# Fitting an antibody to a charged and greasy surface

How can one binder satisfy a surface that mixes acidic side chains, exposed backbone and greasy helix faces? Charges need partners, buried polar groups need hydrogen bonds, and hydrocarbon needs a close fit. The target posing this problem is a halobacterial output domain-containing protein from Natronomonas.

Target sequence: MLMSVLGEIVEAIAEAKGVDSAELEIQLQEYVDTDAIRSLVAHQGDSWSLQFETPNHIVRVTGHNVVIVDGSERQRLA

Starting antibody Fv: VH: EVKLQQSGAELVKPGASVKLSCTASGFTVTDYYIHWVKQRPGQGLEWIGRILQIYEIIKYDPKFQGKATITVDMYSNIAYLRLTSLTSEDTAVYYCGRLDGGPGSFLWGAGTTVTVSS VL: DIELTQSPSSVPVTLGESVSISCRSSTSLLNGDGNNALYWFLQRPGQSPQLLIYYASNRASGVSDRFSGSGSGTDFTLRISRVEAGDFGVYYCLQGYGSVSTFGSGTKLEIK

Modelled complex:
Amino acid sequence: MLMSVLGEIVEAIAEAKGVDSAELEIQLQEYVDTDAIRSLVAHQGDSWSLQFETPNHIVRVTGHNVVIVDGSERQRLA
Amino acid sequence: EVKLQQSGAELVKPGASVKLSCTASGFTVTDYYIHWVKQRPGQGLEWIGRILQIYEIIKYDPKFQGKATITVDMYSNIAYLRLTSLTSEDTAVYYCGRLDGGPGSFLWGAGTTVTVSS
Amino acid sequence: DIELTQSPSSVPVTLGESVSISCRSSTSLLNGDGNNALYWFLQRPGQSPQLLIYYASNRASGVSDRFSGSGSGTDFTLRISRVEAGDFGVYYCLQGYGSVSTFGSGTKLEIK
């Protein structure tokens, strides 16, 4: 399955909540600049990580193509 | 005012491909889950898949993997369903629909009839 | 795949009667938010489906209070009070619990 970094983040949050992503109402742009996330992932360097908070979760995206929610790896970017 | 307008009926030969369109009016198609549903003559509804383009989330029923491809063109505000390697089993009405996660609405298109004729 | 079994497959009904339609899921549809991810649709002859009930028991906007949904987990019921001519057609349940959604086989409501 091909999915963007934003899609992987949404799926990771849905998994942490125990709901399907189609049932999750979240607007990532309320918590973080989503274009900035896309730019970071497109960057060839891998020495970075980005963390942001939503009301119920702490989300971290790494330059090693990993999405972590509340300290647990949920998704790996392609 | 808010509607989904589906393309007209298709008569196609076995082995061909067809691309069905679902044009959104009154809302931005990328911001909502768009579902595709199949209904063969005299039979029930079959869920094909869904897309949420803004986050590039696309899901398919395994029965339609390799048969169906769902895409969205954000500039034209159109969702598409492409069907390949058509057989008589693909003769059906195909619906698109928008599901809101909020107060419970599901906006349906009128359907596109595809007839696969030898 | 999550299987949805609807019963009966058809039911003849006289105008003004009340009727119940069943949908049973092979697995629980109760999600982590405490919602049962089950939807009810009506498809009238020659028309697109129409959403009636979401999350097992909530009526969609503009849907008559003659329609009520109930149930939790694996067993769900749609009740139609005082059946009117516009209620005839095929009723489908749909689950949104899995990443792959599935429809029930349908229950046809027809004039007795």
């Amino acid at each position: 399955m091909l999915m963007s970094v934003l899609g992987e983040i949404v799926e990771a949050i849905a998994e942490a909540k125990g709901v399907d992503s189609a049932e999750l109402e979240i607007q990532l742009q309320e918590y973080v600049d989503t274009d900035a996330i896309r730019s970071l992932v497109a960057h060839q360097g891998d020495s970075w990580s980005l963390q942001f908070e939503t009301p119920n979760h702490i989300v971290r995206v790494t330059g090693h193509n990993v999405v972590i929610v509340d300290g647990s790896e949920r998704q790996r970017l392609a | 005012e808010v509607k989904l307008q589906q393309s007209g009926a298709e008569l196609v030969k076995p082995g061909a491909s067809v691309k069905l369109s679902c044009t959104a009016s009154g809302f931005t198609v990328t911001d909502y889950y768009i579902h595709w549903v199949k209904q063969r003559p005299g039979q029930g509804l079959e869920w094909i898949g869904r897309i949420l383009q803004i986050y590039e989330i696309i899901k398919y029923d395994p029965k339609f993997q390799g048969k169906a491809t769902i895409t969205v063109d954000m500039y034209s505000n159109i969702a598409y369903l492409r069907l390949t390697s058509l057989t008589s089993e693909d003769t059906a009405v195909y619906y698109c629909g928008r599901l809101d996660g909020g107060p419970g609405s599901f906006l349906w298109g009128a359907g596109t009839t595809v007839t696969v004729s030898s | 795949d999550i299987e949805l079994t609807q019963s009966p497959s058809s039911v003849p009904v006289t105008l003004g009667e009340s009727v119940s339609i069943s949908c049973r899921s092979s697995t629980s549809l109760l999600n982590g938010d405490g919602n049962n991810a089950l939807y009810w649709f009506l498809q009238r002859p020659g028309q697109s489906p129409q959403l009636l009930i979401y999350y097992a028991s909530n009526r969609a906007s503009g849907v008559s209070d003659r329609f009520s949904g109930s149930g939790s987990g694996t067993d769900f019921t749609l009740r139609i009070s005082r059946v009117e001519a516009g209620d005839f057609g095929v009723y489908y349940c749909l689950q949104g619990y899995g990443s792959v959604s599935t429809f029930g086989s349908g229950t046809k409501l027809e004039i007795k």

H: and L: mark the antibody's heavy and light chains, each numbered sequentially, and unprefixed residues belong to the target. Nothing here is assayed: every structure and every effect on binding is a model's prediction. Each mutant is built from, and compared with, the working design, meaning the best so far.

## 1. L:Y39R

L:Tyr39, in CDR-L1, hydrogen-bonds to Glu23. Is arginine here a good idea or a bad one?

A good idea: predicted affinity rises sharply, and this mutant becomes the working design. L:Arg39 forms a salt bridge with Glu23, while L:Asp33 loses its bridge to Lys17. Pairing the carboxylate with a full positive charge probably outweighs that loss.

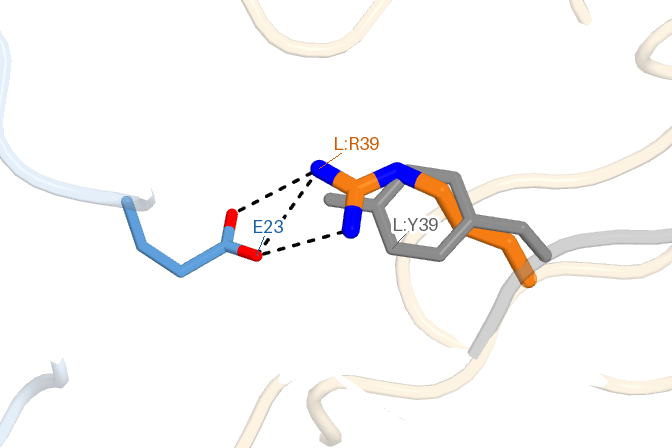
L:Y39R beside Glu23, with the old side chain gray, the new one orange and the target blue. These views use one predicted model apiece and draw its polar contacts as dashes; the description keeps to bonds found in a majority of the models.

## 2. H:Y55F

H:Tyr55, in CDR-H2, rests against Leu6, Val10 and Leu28. Its backbone hydrogen-bonds to Ser4 and the Gly7 backbone, and it also bonds to the Leu28 backbone. Would swapping in phenylalanine improve the design?

No, the model sees a large setback. The packing and the Ser4 bond survive, but the Gly7 and Leu28 bonds go. The missing hydroxyl likely anchors the ring in place.

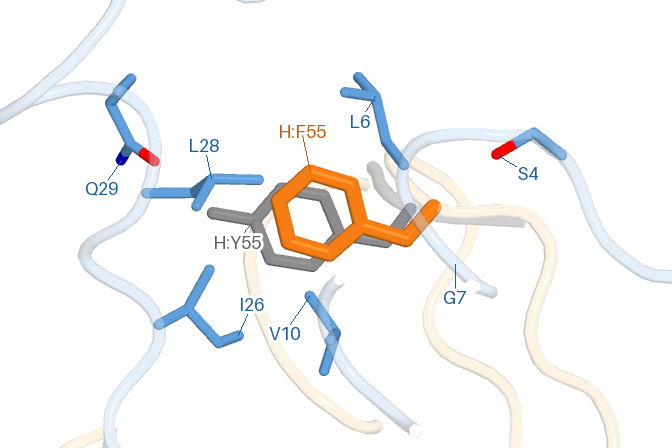
H:Y55F among Ser4, Leu6, Gly7, Val10 and Leu28.

## 3. L:G32W

L:Gly32, in CDR-L1, makes a backbone-to-backbone hydrogen bond with Gly18. Does tryptophan give the target a stronger partner?

No, a far weaker one is predicted. The mutant has no reliable bound position, so its contacts are unknown. Such a close backbone approach may leave no room for an indole.

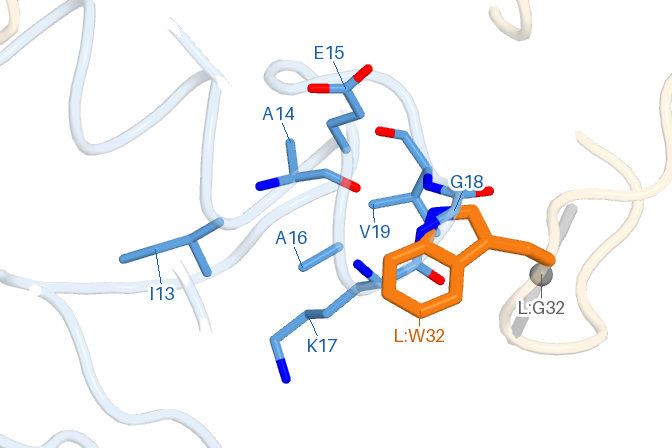
L:G32W laid onto the working design's pose, near Lys17, Gly18 and Val19.

## 4. L:Y97L

L:Tyr97, in CDR-L3, only grazes Asp20. Is leucine a good or a bad idea?

A bad idea: modelled binding drops. Leucine grazes Asp20 too, so the contacts do not explain the loss.

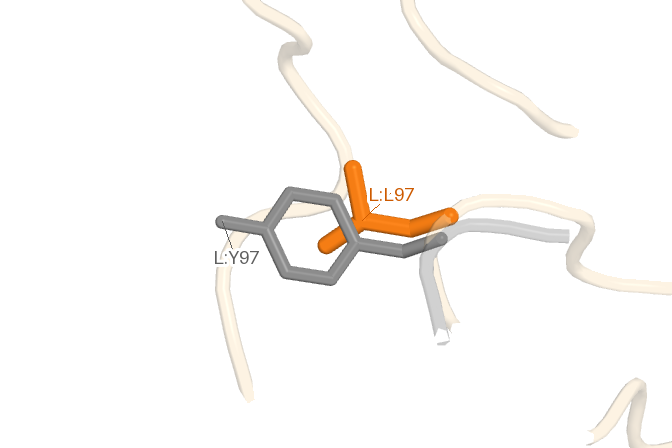
L:Y97L, with no target residue near enough to draw.

## 5. H:G102F

H:Gly102, in CDR-H3, hydrogen-bonds to Glu25 through its backbone. Would the phenylalanine mutant be an upgrade?

No, it is predicted to be a lateral change, and glycine stays. The ring lies against Glu25 and the hydrogen bond disappears, perhaps an even trade.

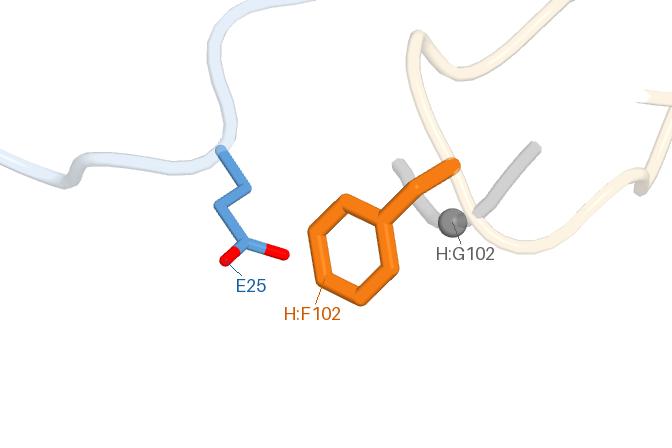
H:G102F beside Glu25.

## 6. L:Y55S

L:Tyr55, in CDR-L2, hydrogen-bonds to Glu23 in the starting design but only brushes it in the working design. Does serine make a stronger partner?

No, a much weaker one, by the model. Serine holds no lasting contact with the target. Losing so light a touch hardly explains this; the ring may support neighboring antibody residues.

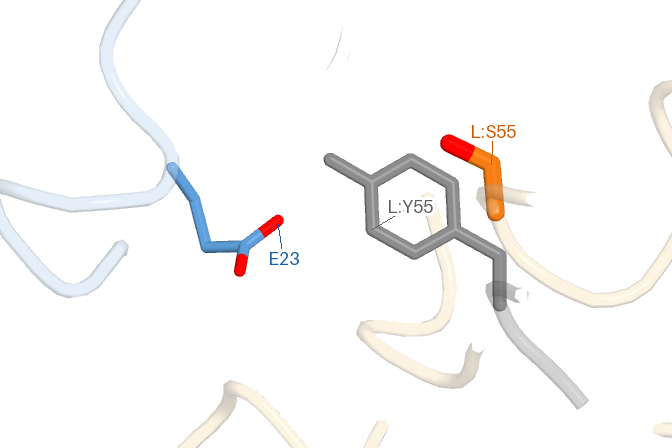
L:Y55S near Glu23.

## 7. H:Y33P

H:Tyr33, in CDR-H1, covers Ser21 and Ala22 and hydrogen-bonds to Ser21. How about proline: good idea or bad?

Bad, as predicted binding falls. Proline just skims Ala22. Elsewhere, H:Ile57 gains contact with Glu11 and H:Ile54 loses its backbone bond to Arg38. Losing the broad ring probably matters, and proline may also strain the loop.

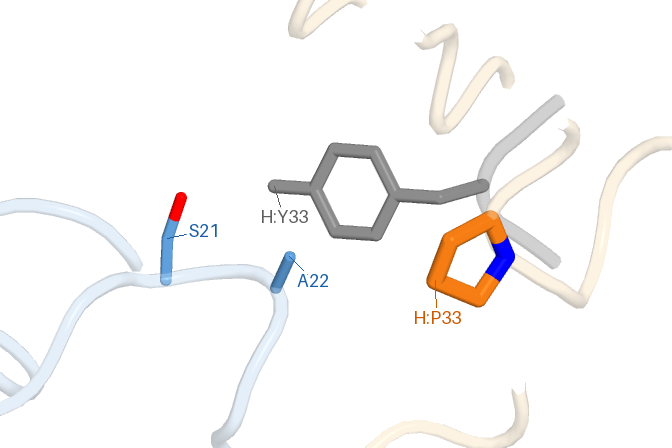
H:Y33P next to Ser21 and Ala22.

## 8. L:Y55M

Would replacing L:Tyr55, with its light touch on Glu23, by methionine improve the working design?

No, the computed setback is large. Methionine also makes no persistent target contact. Neither a small polar residue nor a long greasy one stands in for tyrosine, which suggests a structural role that target contacts do not reveal.

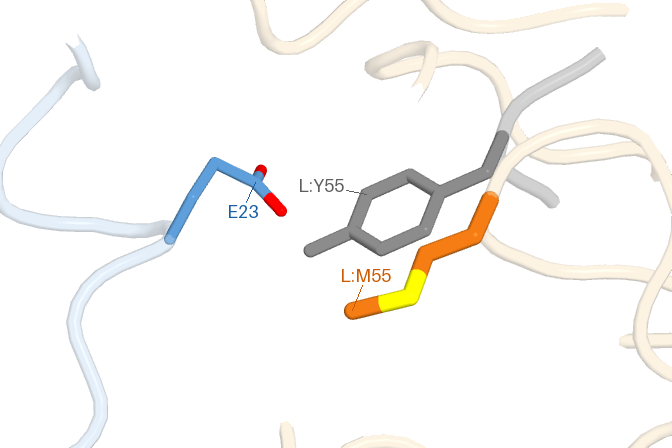
L:Y55M near Glu23.

## 9. H:I54L

H:Ile54, in CDR-H2, hydrogen-bonds to Arg38 through its backbone. Does leucine offer a stronger partner?

No, the prediction is an equivalent one, so isoleucine remains. The bond persists, as is reasonable for a contact that does not use the side chain.

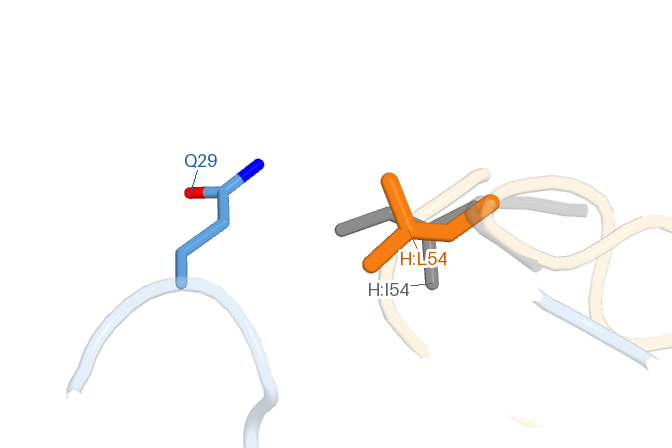
H:I54L near Gln29.

## 10. H:R50E

H:Arg50, in CDR-H2, forms a salt bridge with Asp20 and leans on Ala22. Is reversing its charge a good idea or a bad one?

A bad one: expected affinity drops. H:Glu50 puts a negative charge close to Asp20. H:Lys59 picks up a salt bridge to Asp20 and a hydrogen bond to Ser21, but these apparently cannot offset the repulsion.

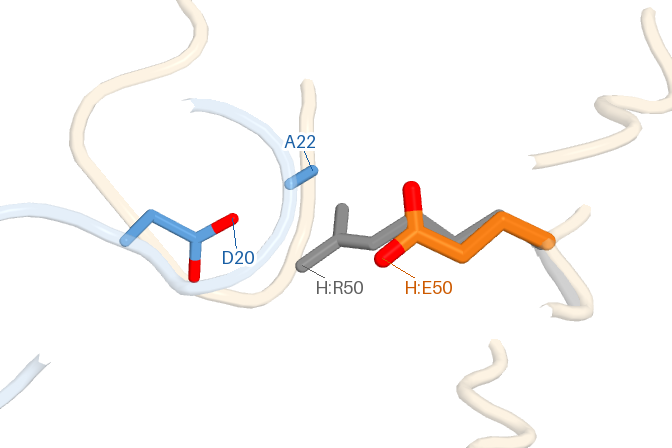
H:R50E beside Asp20 and Ala22.

## 11. H:Y55L

H:Tyr55 combines packing on Leu6, Val10 and Leu28 with hydrogen bonds to Ser4, Gly7 and Leu28. Would switching to leucine be an improvement?

No, it is a severe setback in the model, which finds no dependable way to dock the mutant. Leucine lacks both ring and hydroxyl. Together with the phenylalanine result, this suggests that greasiness alone cannot satisfy the site.

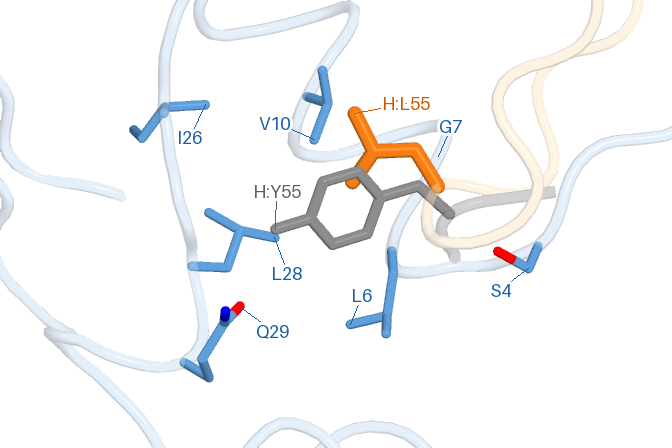
H:Y55L laid onto the working design's pose, among Ser4, Leu6, Gly7, Val10 and Leu28.

## 12. H:I58L

H:Ile58, in CDR-H2, makes only glancing contact with Met1. Does leucine give the target a stronger partner?

No, the two are predicted to be equivalent, and the mutation is dropped. Leucine has no regular target contact, and the lost touch probably contributes little.

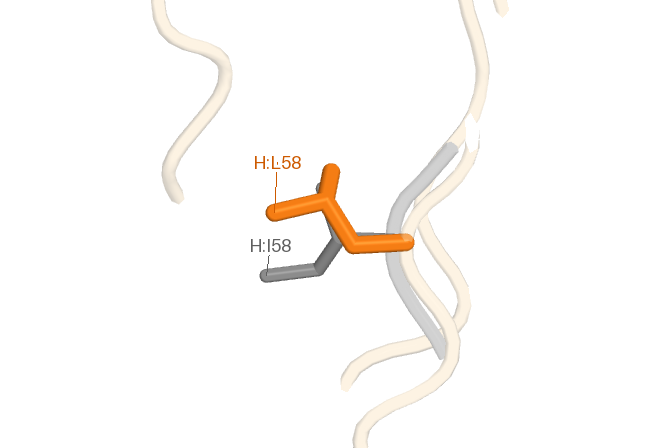
H:I58L, with no target residue within drawing range.

## 13. H:R50N

H:Arg50 pairs with Asp20 and contacts Ala22. Is neutral asparagine a good or a bad idea?

Neither, really. Predicted binding holds steady, and arginine stays. Asparagine only brushes Ala22, while H:Lys59 again takes up Asp20 and Ser21. With no repelling acid at H:50, the lysine seems able to compensate.

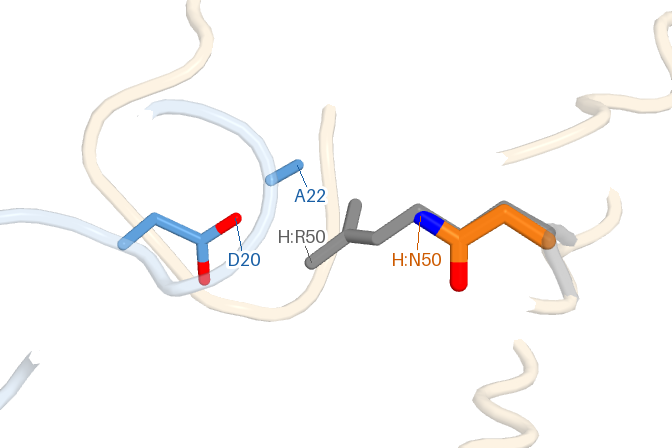
H:R50N beside Asp20 and Ala22.

## 14. H:I57V

H:Ile57, in CDR-H2, sits against Met3, Gly7 and Val10. Would the valine mutant improve on the working design?

No, it is a predicted setback. Valine keeps only the Gly7 contact. One carbon smaller, it probably lacks the reach to cover this greasy patch.

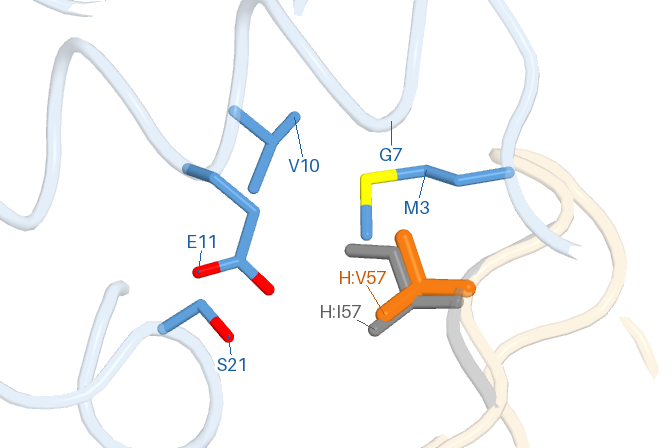
H:I57V near Met3, Gly7 and Val10.

## 15. L:N31G

L:Asn31, in CDR-L1, rests on Val19. Does glycine make for a stronger partner?

No, just an equivalent one in the model, so asparagine is retained. Glycine gives up Val19 and lightly touches Gly18, suggesting that this side chain adds little.

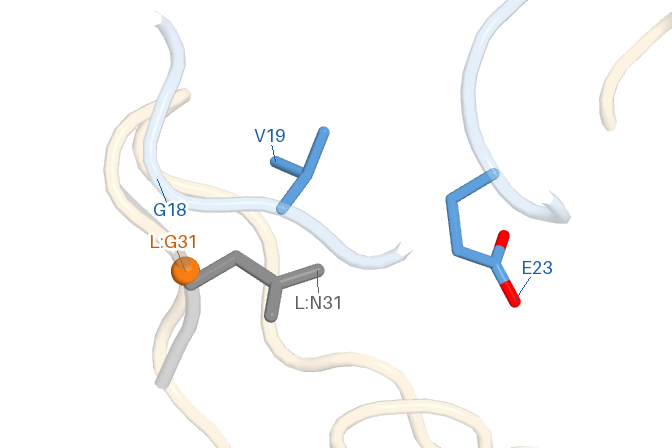
L:N31G near Gly18 and Val19.

## 16. H:Y33W

H:Tyr33 lies over Ser21 and Ala22, with a hydrogen bond to Ser21. Is tryptophan a good idea or a bad one?

A good idea: predicted affinity rises, and this mutant becomes the working design. H:Trp33 packs against both residues without the hydrogen bond. Taken with the proline result, this suggests that a broad aromatic face matters more here than the hydroxyl.

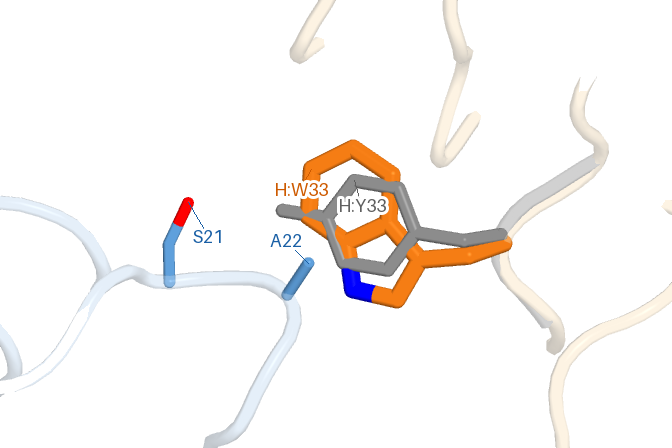
H:Y33W against Ser21 and Ala22.

## 17. H:L99H

H:Leu99, in CDR-H3, scarcely reaches Ala22. Would exchanging it for histidine improve the design?

No, the computed change is lateral, and leucine stays. Histidine hydrogen-bonds to the Ala22 backbone, but the cost of stripping water from these polar groups may cancel the gain.

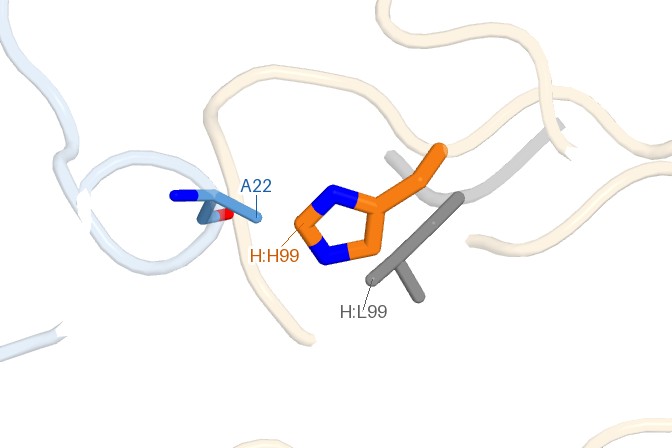
H:L99H beside Ala22.

## What this target wants

The best design overall carries L:Y39R and H:Y33W. It is predicted to bind far better than the start, with moderate confidence in the modelled interface.

Final sequence: VH: EVKLQQSGAELVKPGASVKLSCTASGFTVTDYWIHWVKQRPGQGLEWIGRILQIYEIIKYDPKFQGKATITVDMYSNIAYLRLTSLTSEDTAVYYCGRLDGGPGSFLWGAGTTVTVSS VL: DIELTQSPSSVPVTLGESVSISCRSSTSLLNGDGNNALRWFLQRPGQSPQLLIYYASNRASGVSDRFSGSGSGTDFTLRISRVEAGDFGVYYCLQGYGSVSTFGSGTKLEIK

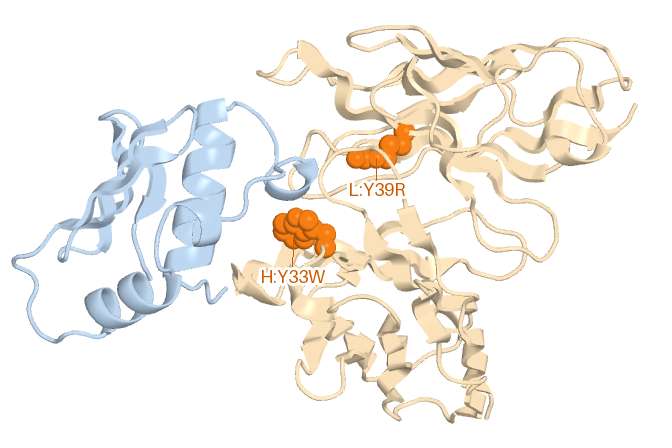
The whole final complex, with the target pale blue, the antibody pale orange and the mutated side chains as orange spheres.

At the acidic stretch, the predictions favor arginine at L:39 to pair with Glu23, and a positive partner for Asp20, supplied by H:Arg50 or, in its absence, H:Lys59. Between those acids, they favor a large aromatic at H:33, with tryptophan the best tried over Ser21 and Ala22.

At the greasy patch around Leu6, Val10 and Leu28, they favor tyrosine at H:55, hydroxyl included, and the reach of isoleucine at H:57. They also favor keeping L:Gly32 against Gly18, and keeping L:Tyr55 and L:Tyr97 despite their faint target contacts.

The changes tried at H:54, H:58, H:99, H:102 and L:31 make little predicted difference. The predictions argue against an acid facing Asp20, proline at H:33, great bulk at L:32 and trimming H:Tyr55 or H:Ile57.